Biochemist: The target is a permease from Pandoraea.

Target sequence: MPLSPPDFIGILGAAFVVLAYFLNQTDRLSSGDWRFPAINLSGSALITVSLVYNPNPASLLIEIFWGAISLYGLQKTLRRASA

Starting minibinder: PSEGDLLFAEAKELMRQNPQLEGPGVVLELRVEQFKSFIRYLKAEAAAAEEEGDEAQLAEDEEAVEALKEAAVDLFKVLIEVIKEQNAEAAAQ

The predicted pose of the binder on its target:
Amino acid sequence: MPLSPPDFIGILGAAFVVLAYFLNQTDRLSSGDWRFPAINLSGSALITVSLVYNPNPASLLIEIFWGAISLYGLQKTLRRASA
Amino acid sequence: PSEGDLLFAEAKELMRQNPQLEGPGVVLELRVEQFKSFIRYLKAEAAAAEEEGDEAQLAEDEEAVEALKEAAVDLFKVLIEVIKEQNAEAAAQ
């Protein structure tokens, strides 16, 4: 069965999470760099959009929690960058 | 192992039992590793703040670390119950 457009959006979101994880674990992107929470927040947003069409309670809870963490991290890293 | 580590292991095993949660299970594993990296970052920032005598930053970072760890434990407890319900629904089909 071919993937629907919402499935591609969810896969793209997961790819963002993988990208942020990979760059962070190889020391190419610090957890204190605003781009790290920004990529993760974008990933959370994309996965959440996909969940509108194919709801999954466990996945939604994960993305709400990590989305909130990403927002905090983004605020913190942007505040540090402007200091 | 910490309470969070035990709860994460339980959640991961429960997600493995449900094919619909295979993708979400992979995402959760990555999220946990990112979370640990972020906690290490906050602890490093707190150490730097302590060395510089920045008591406000130190307090903020220490409170954030503890709040995040507590929230993660609470999340995993709720998540386990949600996964159990999803697994029960899948088994009933």

Structural biologist: The structures and binding effects here all come from computation, so they are plausible estimates, not measurements.

Biochemist: How would you characterise the effect of L42V, in the binder's second helix?

Structural biologist: Neutral: predicted binding is unaltered. Leucine rests against the target's K76, while the shorter valine only grazes it, and the binder's E60 loses its salt bridge to that lysine. Neither contact seems critical. The starting sequence remains the working design.

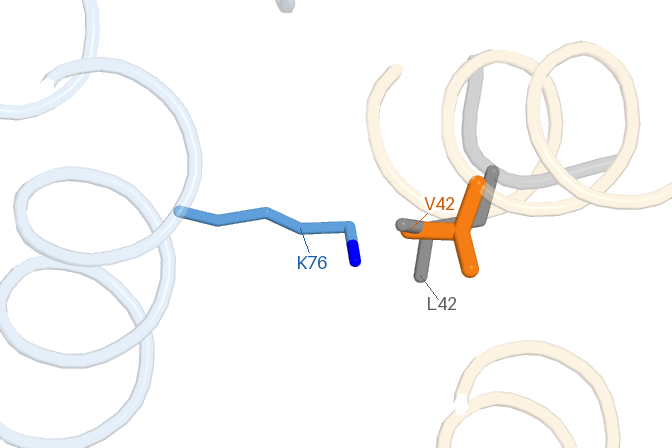
L42V beside the target's K76, with the old side chain gray, the new one orange and target residues blue. Each close-up shows one of several predicted models, with close polar atoms joined by dashes; the discussion ignores those that don't recur across predictions.

Biochemist: Does F38V+Y41V, in the same helix, reduce affinity?

Structural biologist: Yes, predicted affinity decreases, so both stay out. The binder's F38 lies across the target's I69, Y72 and G73, and valine holds none of them. Its Y41 covers the target's loop residues S31 and G32 and hydrogen-bonds to R80, whereas valine keeps only S31. Lost ring surface probably matters, but the pair doesn't tell us which mutation costs more.

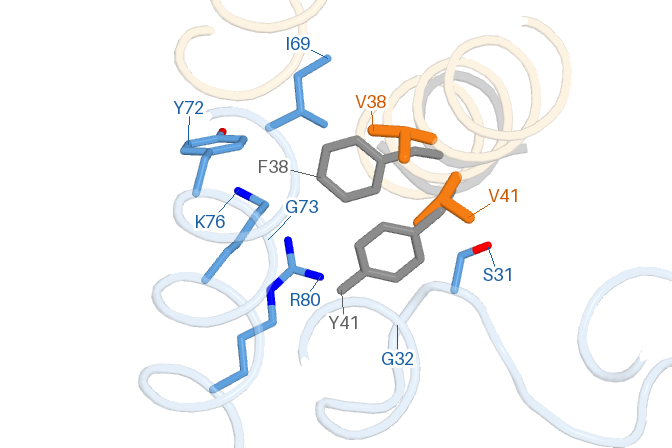
F38V+Y41V with the target's S31, G32, I69, Y72, G73 and R80.

Biochemist: Is Q86N, late in the third helix, a poorer binder than the working design?

Structural biologist: Yes, it is predicted to be poorer, and we keep glutamine. That side chain hydrogen-bonds to the target's N56 and the backbone of A58, and leans on P57. Asparagine just brushes P57. It has the same amide but is a carbon shorter, apparently too short to reach those partners.

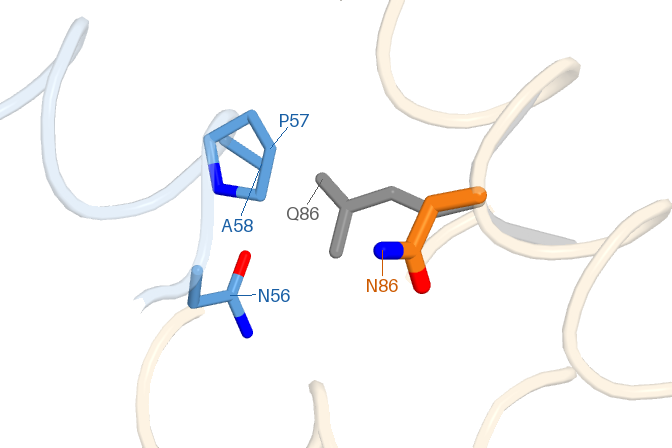
Q86N near the target's N56, P57 and A58.

Biochemist: Will the target be bound less tightly after Y41F?

Structural biologist: No, about equally tightly in the prediction. Removing the hydroxyl ends the hydrogen bond to the target's R80, but the ring still covers S31 and G32 and now rests against R80. That suggests the hydroxyl is dispensable. With nothing gained, tyrosine stays.

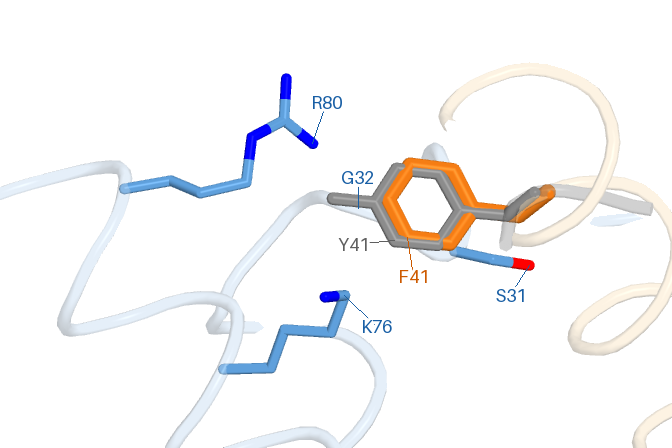
Y41F with the target's S31, G32, K76 and R80.

Biochemist: Would you keep or drop Q34N, in the second helix?

Structural biologist: Keep it; predicted binding improves, and it becomes the working design. Asparagine gives up glutamine's hydrogen bond to the backbone of the target's V17, but still sits against Y21 and F36 and bonds to N40. Nearby, the binder's V32 meets the target's W66, and its S37 trades a side-chain bond to the target's S31 for one to Q25. The shorter amide may let this stretch settle better.

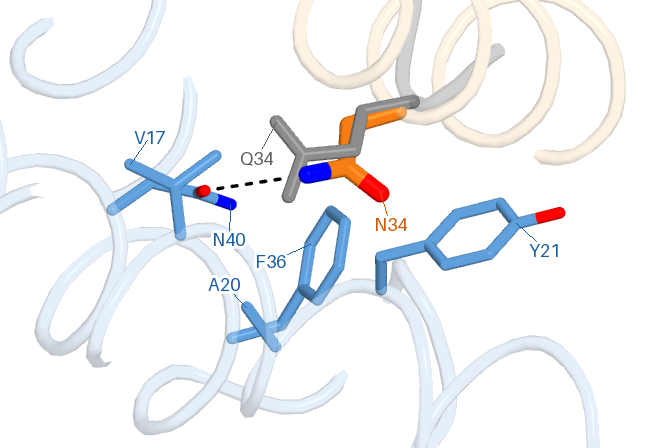
Q34N among the target's V17, Y21, F36 and N40.

Biochemist: Is L79I, in the third helix, affinity-enhancing, affinity-reducing or neutral?

Structural biologist: Affinity-reducing, by the prediction, so leucine stays. It touches the target's A58, L61 and I62, while isoleucine misses A58. The binder's L68 also loses the target's I69. The two side chains are equally large, so branching closer to the backbone probably suits this hydrophobic patch less well.

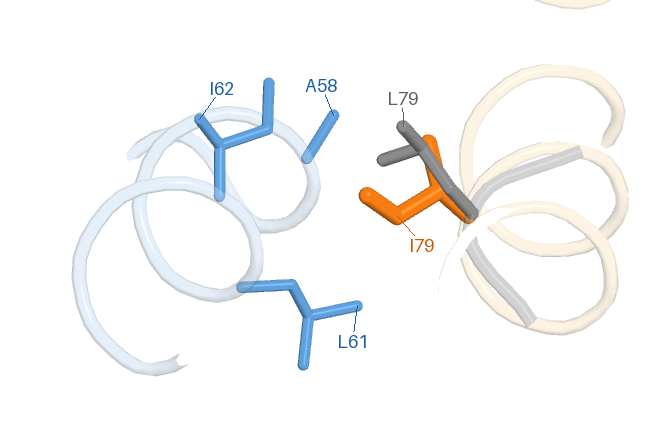
L79I against the target's A58, L61 and I62.

Biochemist: What is the effect of S37T, in the second helix?

Structural biologist: Unfavourable: modelled binding suffers, and we retain serine. It hydrogen-bonds to the target's N24 and Q25 and, through its backbone, to S31. Threonine merely skims these residues and F36. It still has a hydroxyl, but its extra methyl may prevent the close approach those bonds need.

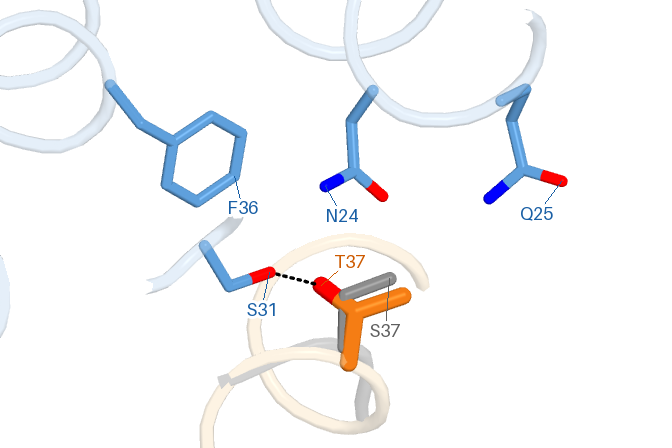
S37T beside the target's N24, Q25, S31 and F36.

Biochemist: Does R31K+Q57E, spanning the second and third helices, reduce affinity?

Structural biologist: No, predicted affinity increases, and both join the working design. Lysine keeps arginine's contacts with the target's V17, S44 and W66 and its salt bridge to E63, losing a bond to the N40 backbone but adding I62. At binder position 57, a hydrogen bond to the target's R80 becomes salt bridges to K76 and R80, although the binder's E45 lets go of K76. An acid suits that basic patch, but we can't divide the credit between the mutations.

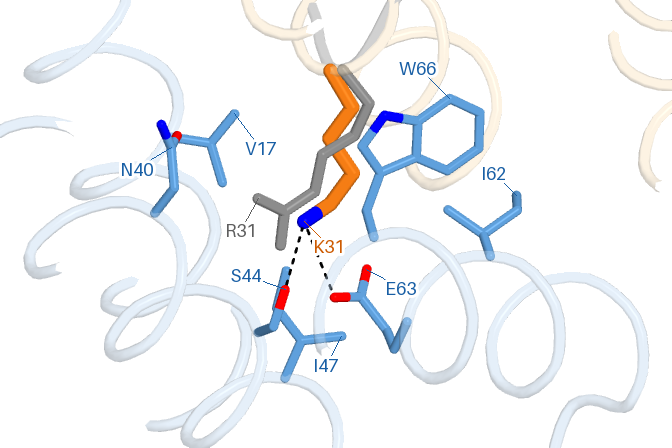
R31K with the target's V17, N40, S44, I62, E63 and W66.

Biochemist: Is Q20V, in the second helix, a poorer binder?

Structural biologist: No, it is computed to be equivalent. Glutamine and valine alike have only a glancing contact with the target's N56, so there seems little to gain or lose at this edge. The working design is unchanged.

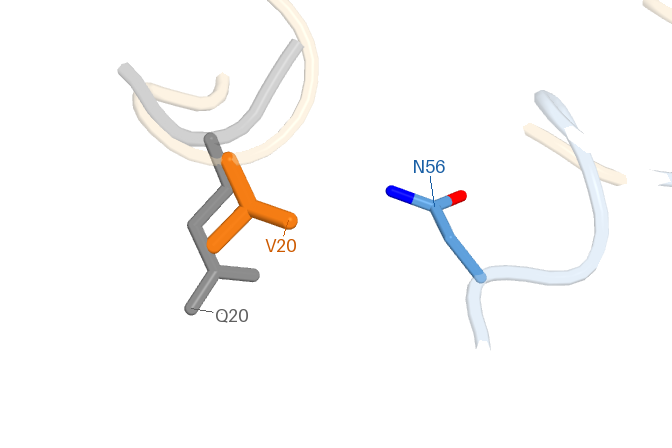
Q20V near the target's N56.

Biochemist: Will the target be bound less tightly after K31H?

Structural biologist: No, more tightly according to the prediction, so histidine enters the working design. It retains contact with the target's V17 and W66 and replaces the E63 salt bridge with a hydrogen bond, giving up S44, I62 and a backbone bond to W66. The binder's L30 regains the target's V17, and its L75 and V78 meet L61. A compact polar ring may let the surrounding hydrophobic surfaces fit better.

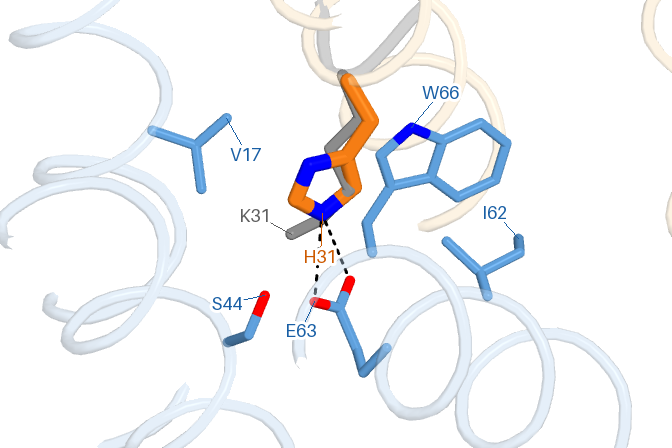
K31H among the target's V17, S44, I62, E63 and W66.

Biochemist: Would you keep or drop L28I+N34H, both in the second helix?

Structural biologist: Drop it; predicted binding suffers badly. In the working design, L28 nestles against the target's I62 and W66, and N34 fits against Y21, F36 and N40, bonding to the last. The variant can't be placed reliably on the target, so there are no new contacts to interpret. Altered branching at 28 or a bulkier ring at 34 could be responsible, or both.

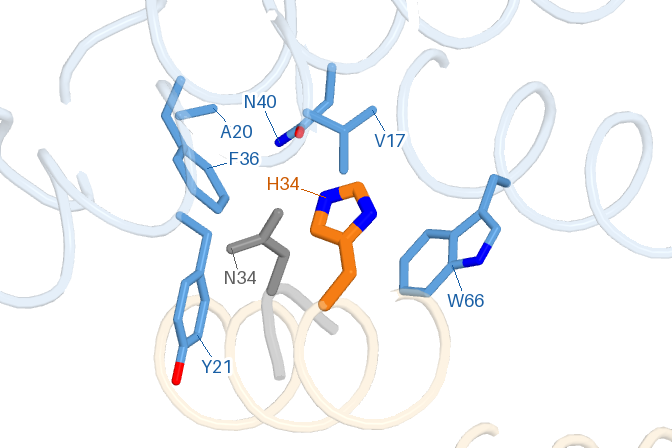
N34H with the target's V17, Y21, F36, N40 and W66.

Biochemist: How would you categorise H31R?

Structural biologist: Strongly affinity-reducing in the prediction, so histidine stays. Arginine still touches the target's V17 and W66, and restores the E63 salt bridge, the S44 hydrogen bond and the backbone bond to W66. Those contacts look attractive and don't explain the loss. Perhaps a long, charged side chain is costly to bury here.

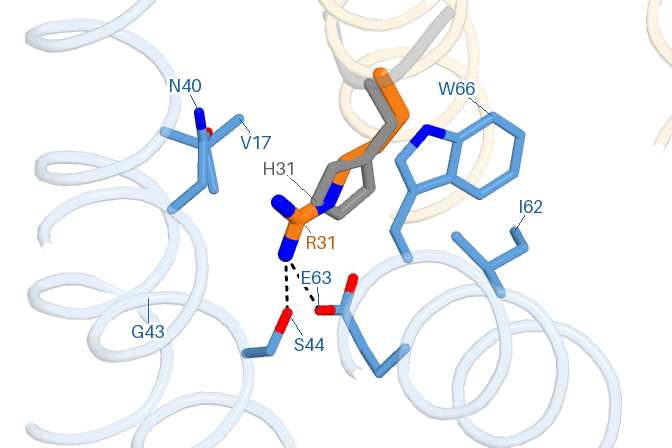
H31R among the target's V17, S44, E63 and W66.

Biochemist: Characterise the effect of F38N.

Structural biologist: Unfavourable: binding is expected to suffer, and we keep phenylalanine. Its ring covers the target's Y72 and G73, whereas asparagine makes only faint contact with S31 and I69. The binder's S37 also loses its backbone bond to the target's S31. Glycine leaves room on a helix surface, which a large ring presumably fills better than a small amide.

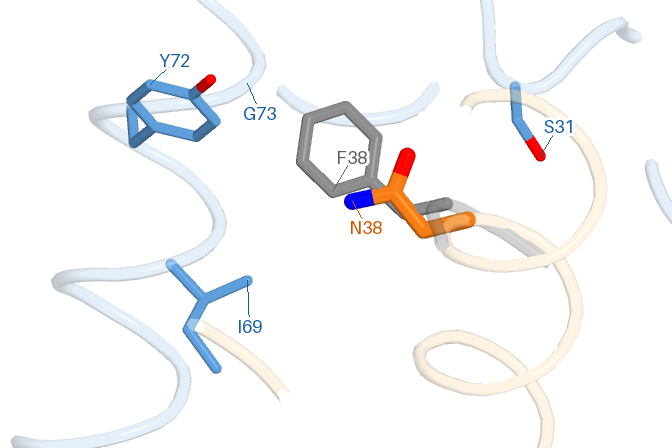
F38N near the target's S31, I69, Y72 and G73.

Biochemist: Does F76E, in the third helix, reduce affinity?

Structural biologist: No, predicted affinity holds steady. Phenylalanine touches the target's W66, while glutamate finds no lasting partner. The binder's F35 also loses W66, and its A72 picks up the target's F65. Other binder residues still cover W66, which may explain the tolerance. We leave the working design alone.

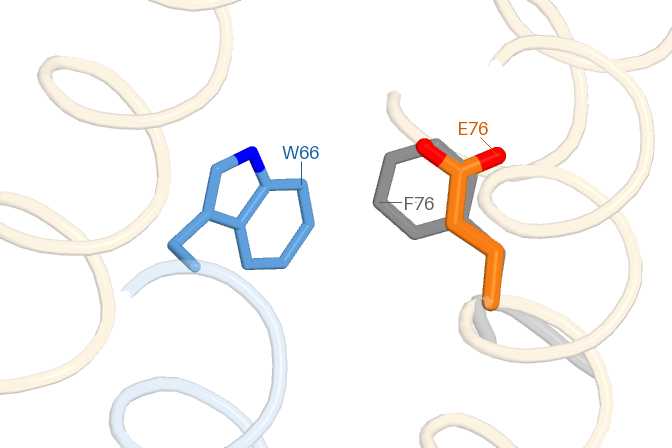
F76E beside the target's W66.

Biochemist: Is V82A, further along that helix, a poorer binder?

Structural biologist: No, an equivalent one in the prediction. Valine sits against the target's P57 and A58; alanine loses both and only grazes L61. The binder's A72 again meets the target's F65. Valine's contacts appear to contribute little, but with no improvement it stays.

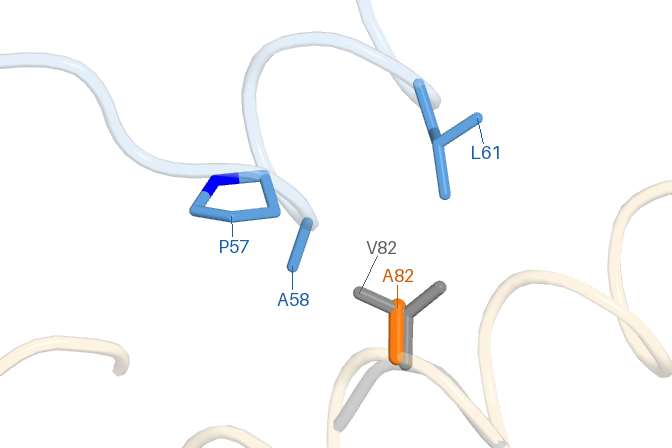
V82A with the target's P57, A58 and L61.

Biochemist: Will the target be bound less tightly after E45M, in the second helix?

Structural biologist: No, equally tightly, as modelled. Glutamate's salt bridge with the target's R80 gives way to methionine lying against that arginine. Nonpolar contact may compensate, or the bridge may be worth little. Glutamate is retained.

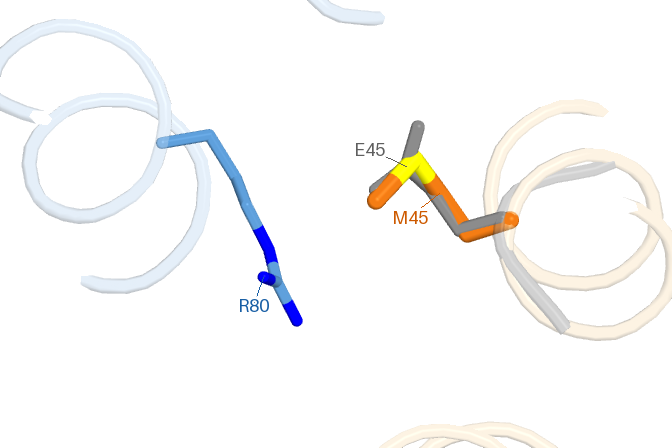
E45M beside the target's R80.

Biochemist: Would you keep or drop E33H, in the same helix?

Structural biologist: Either way; predicted binding doesn't shift. Both side chains rest against the target's Y21, so this contact seems to need neither a negative charge nor a ring. The working design keeps glutamate.

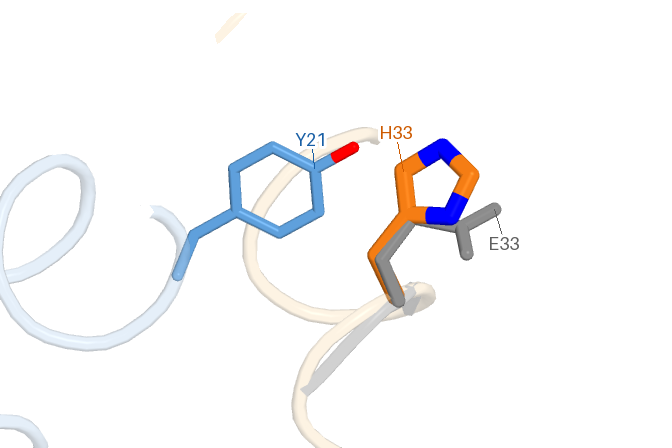
E33H against the target's Y21.

Biochemist: And which category does L28P fall into?

Structural biologist: Affinity-reducing, with a large predicted loss, so leucine stays. Proline loses the target's W66 and scarcely reaches I62. The binder's P24, L30 and F76 also lose the target's S59, V17 and W66, respectively. Proline lacks the backbone hydrogen a helix relies on, so it may distort the helix as well as removing hydrophobic surface.

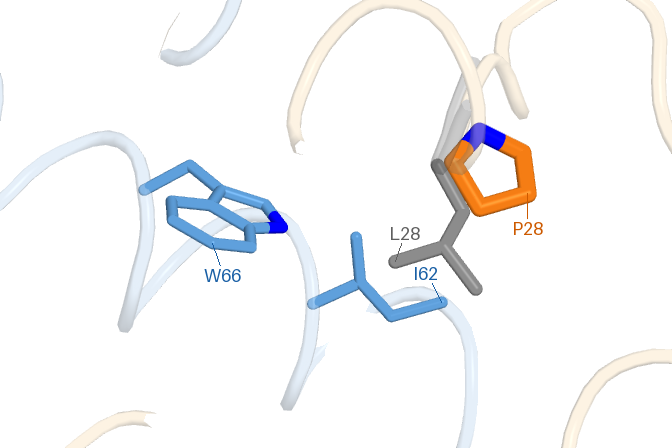
L28P near the target's I62 and W66.

Biochemist: Which design is best overall?

Structural biologist: The one carrying R31H+Q34N+Q57E. It is predicted to bind far better than the starting design, and its interface is modelled with confidence.

Final sequence: PSEGDLLFAEAKELMRQNPQLEGPGVVLELHVENFKSFIRYLKAEAAAAEEEGDEAELAEDEEAVEALKEAAVDLFKVLIEVIKEQNAEAAAQ

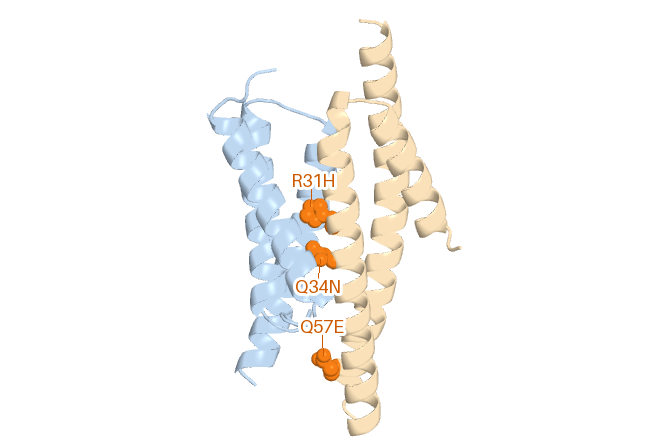
The final complex, with the target pale blue, the binder pale orange and side chains that differ from the start as orange spheres.

Biochemist: What does this target want from a binder?

Structural biologist: The predictions favour hydrophobic coverage along the target's helix from A58 to G73: leucine at binder position 28 against I62 and W66, leucine at 79 against A58, L61 and I62, and phenylalanine at 38 over Y72 and G73. The binder's L30, F35 and L75 also contribute contacts, though no variant mutates them.

Polar positions seem to need the right size. The predictions prefer histidine at binder position 31 facing the target's E63, asparagine at 34 for N40, serine at 37 for N24, and the longer glutamine at 86 for N56 and the A58 backbone. Acidic binder residues complement the target's K76, R79 and R80, although E57's benefit is never isolated and the charge at 45 appears optional. Binder positions 20, 33, 42, 76 and 82 tolerate the mutations tried, and 41 accepts phenylalanine in place of tyrosine.

The predictions argue against proline at binder position 28, arginine at 31, threonine at 37, a small polar residue at 38, isoleucine at 79 and a shorter amide at 86, as well as the pairs F38V+Y41V and L28I+N34H. Overall, they favour side chains shaped to fit their site over those that simply offer more polar bonds.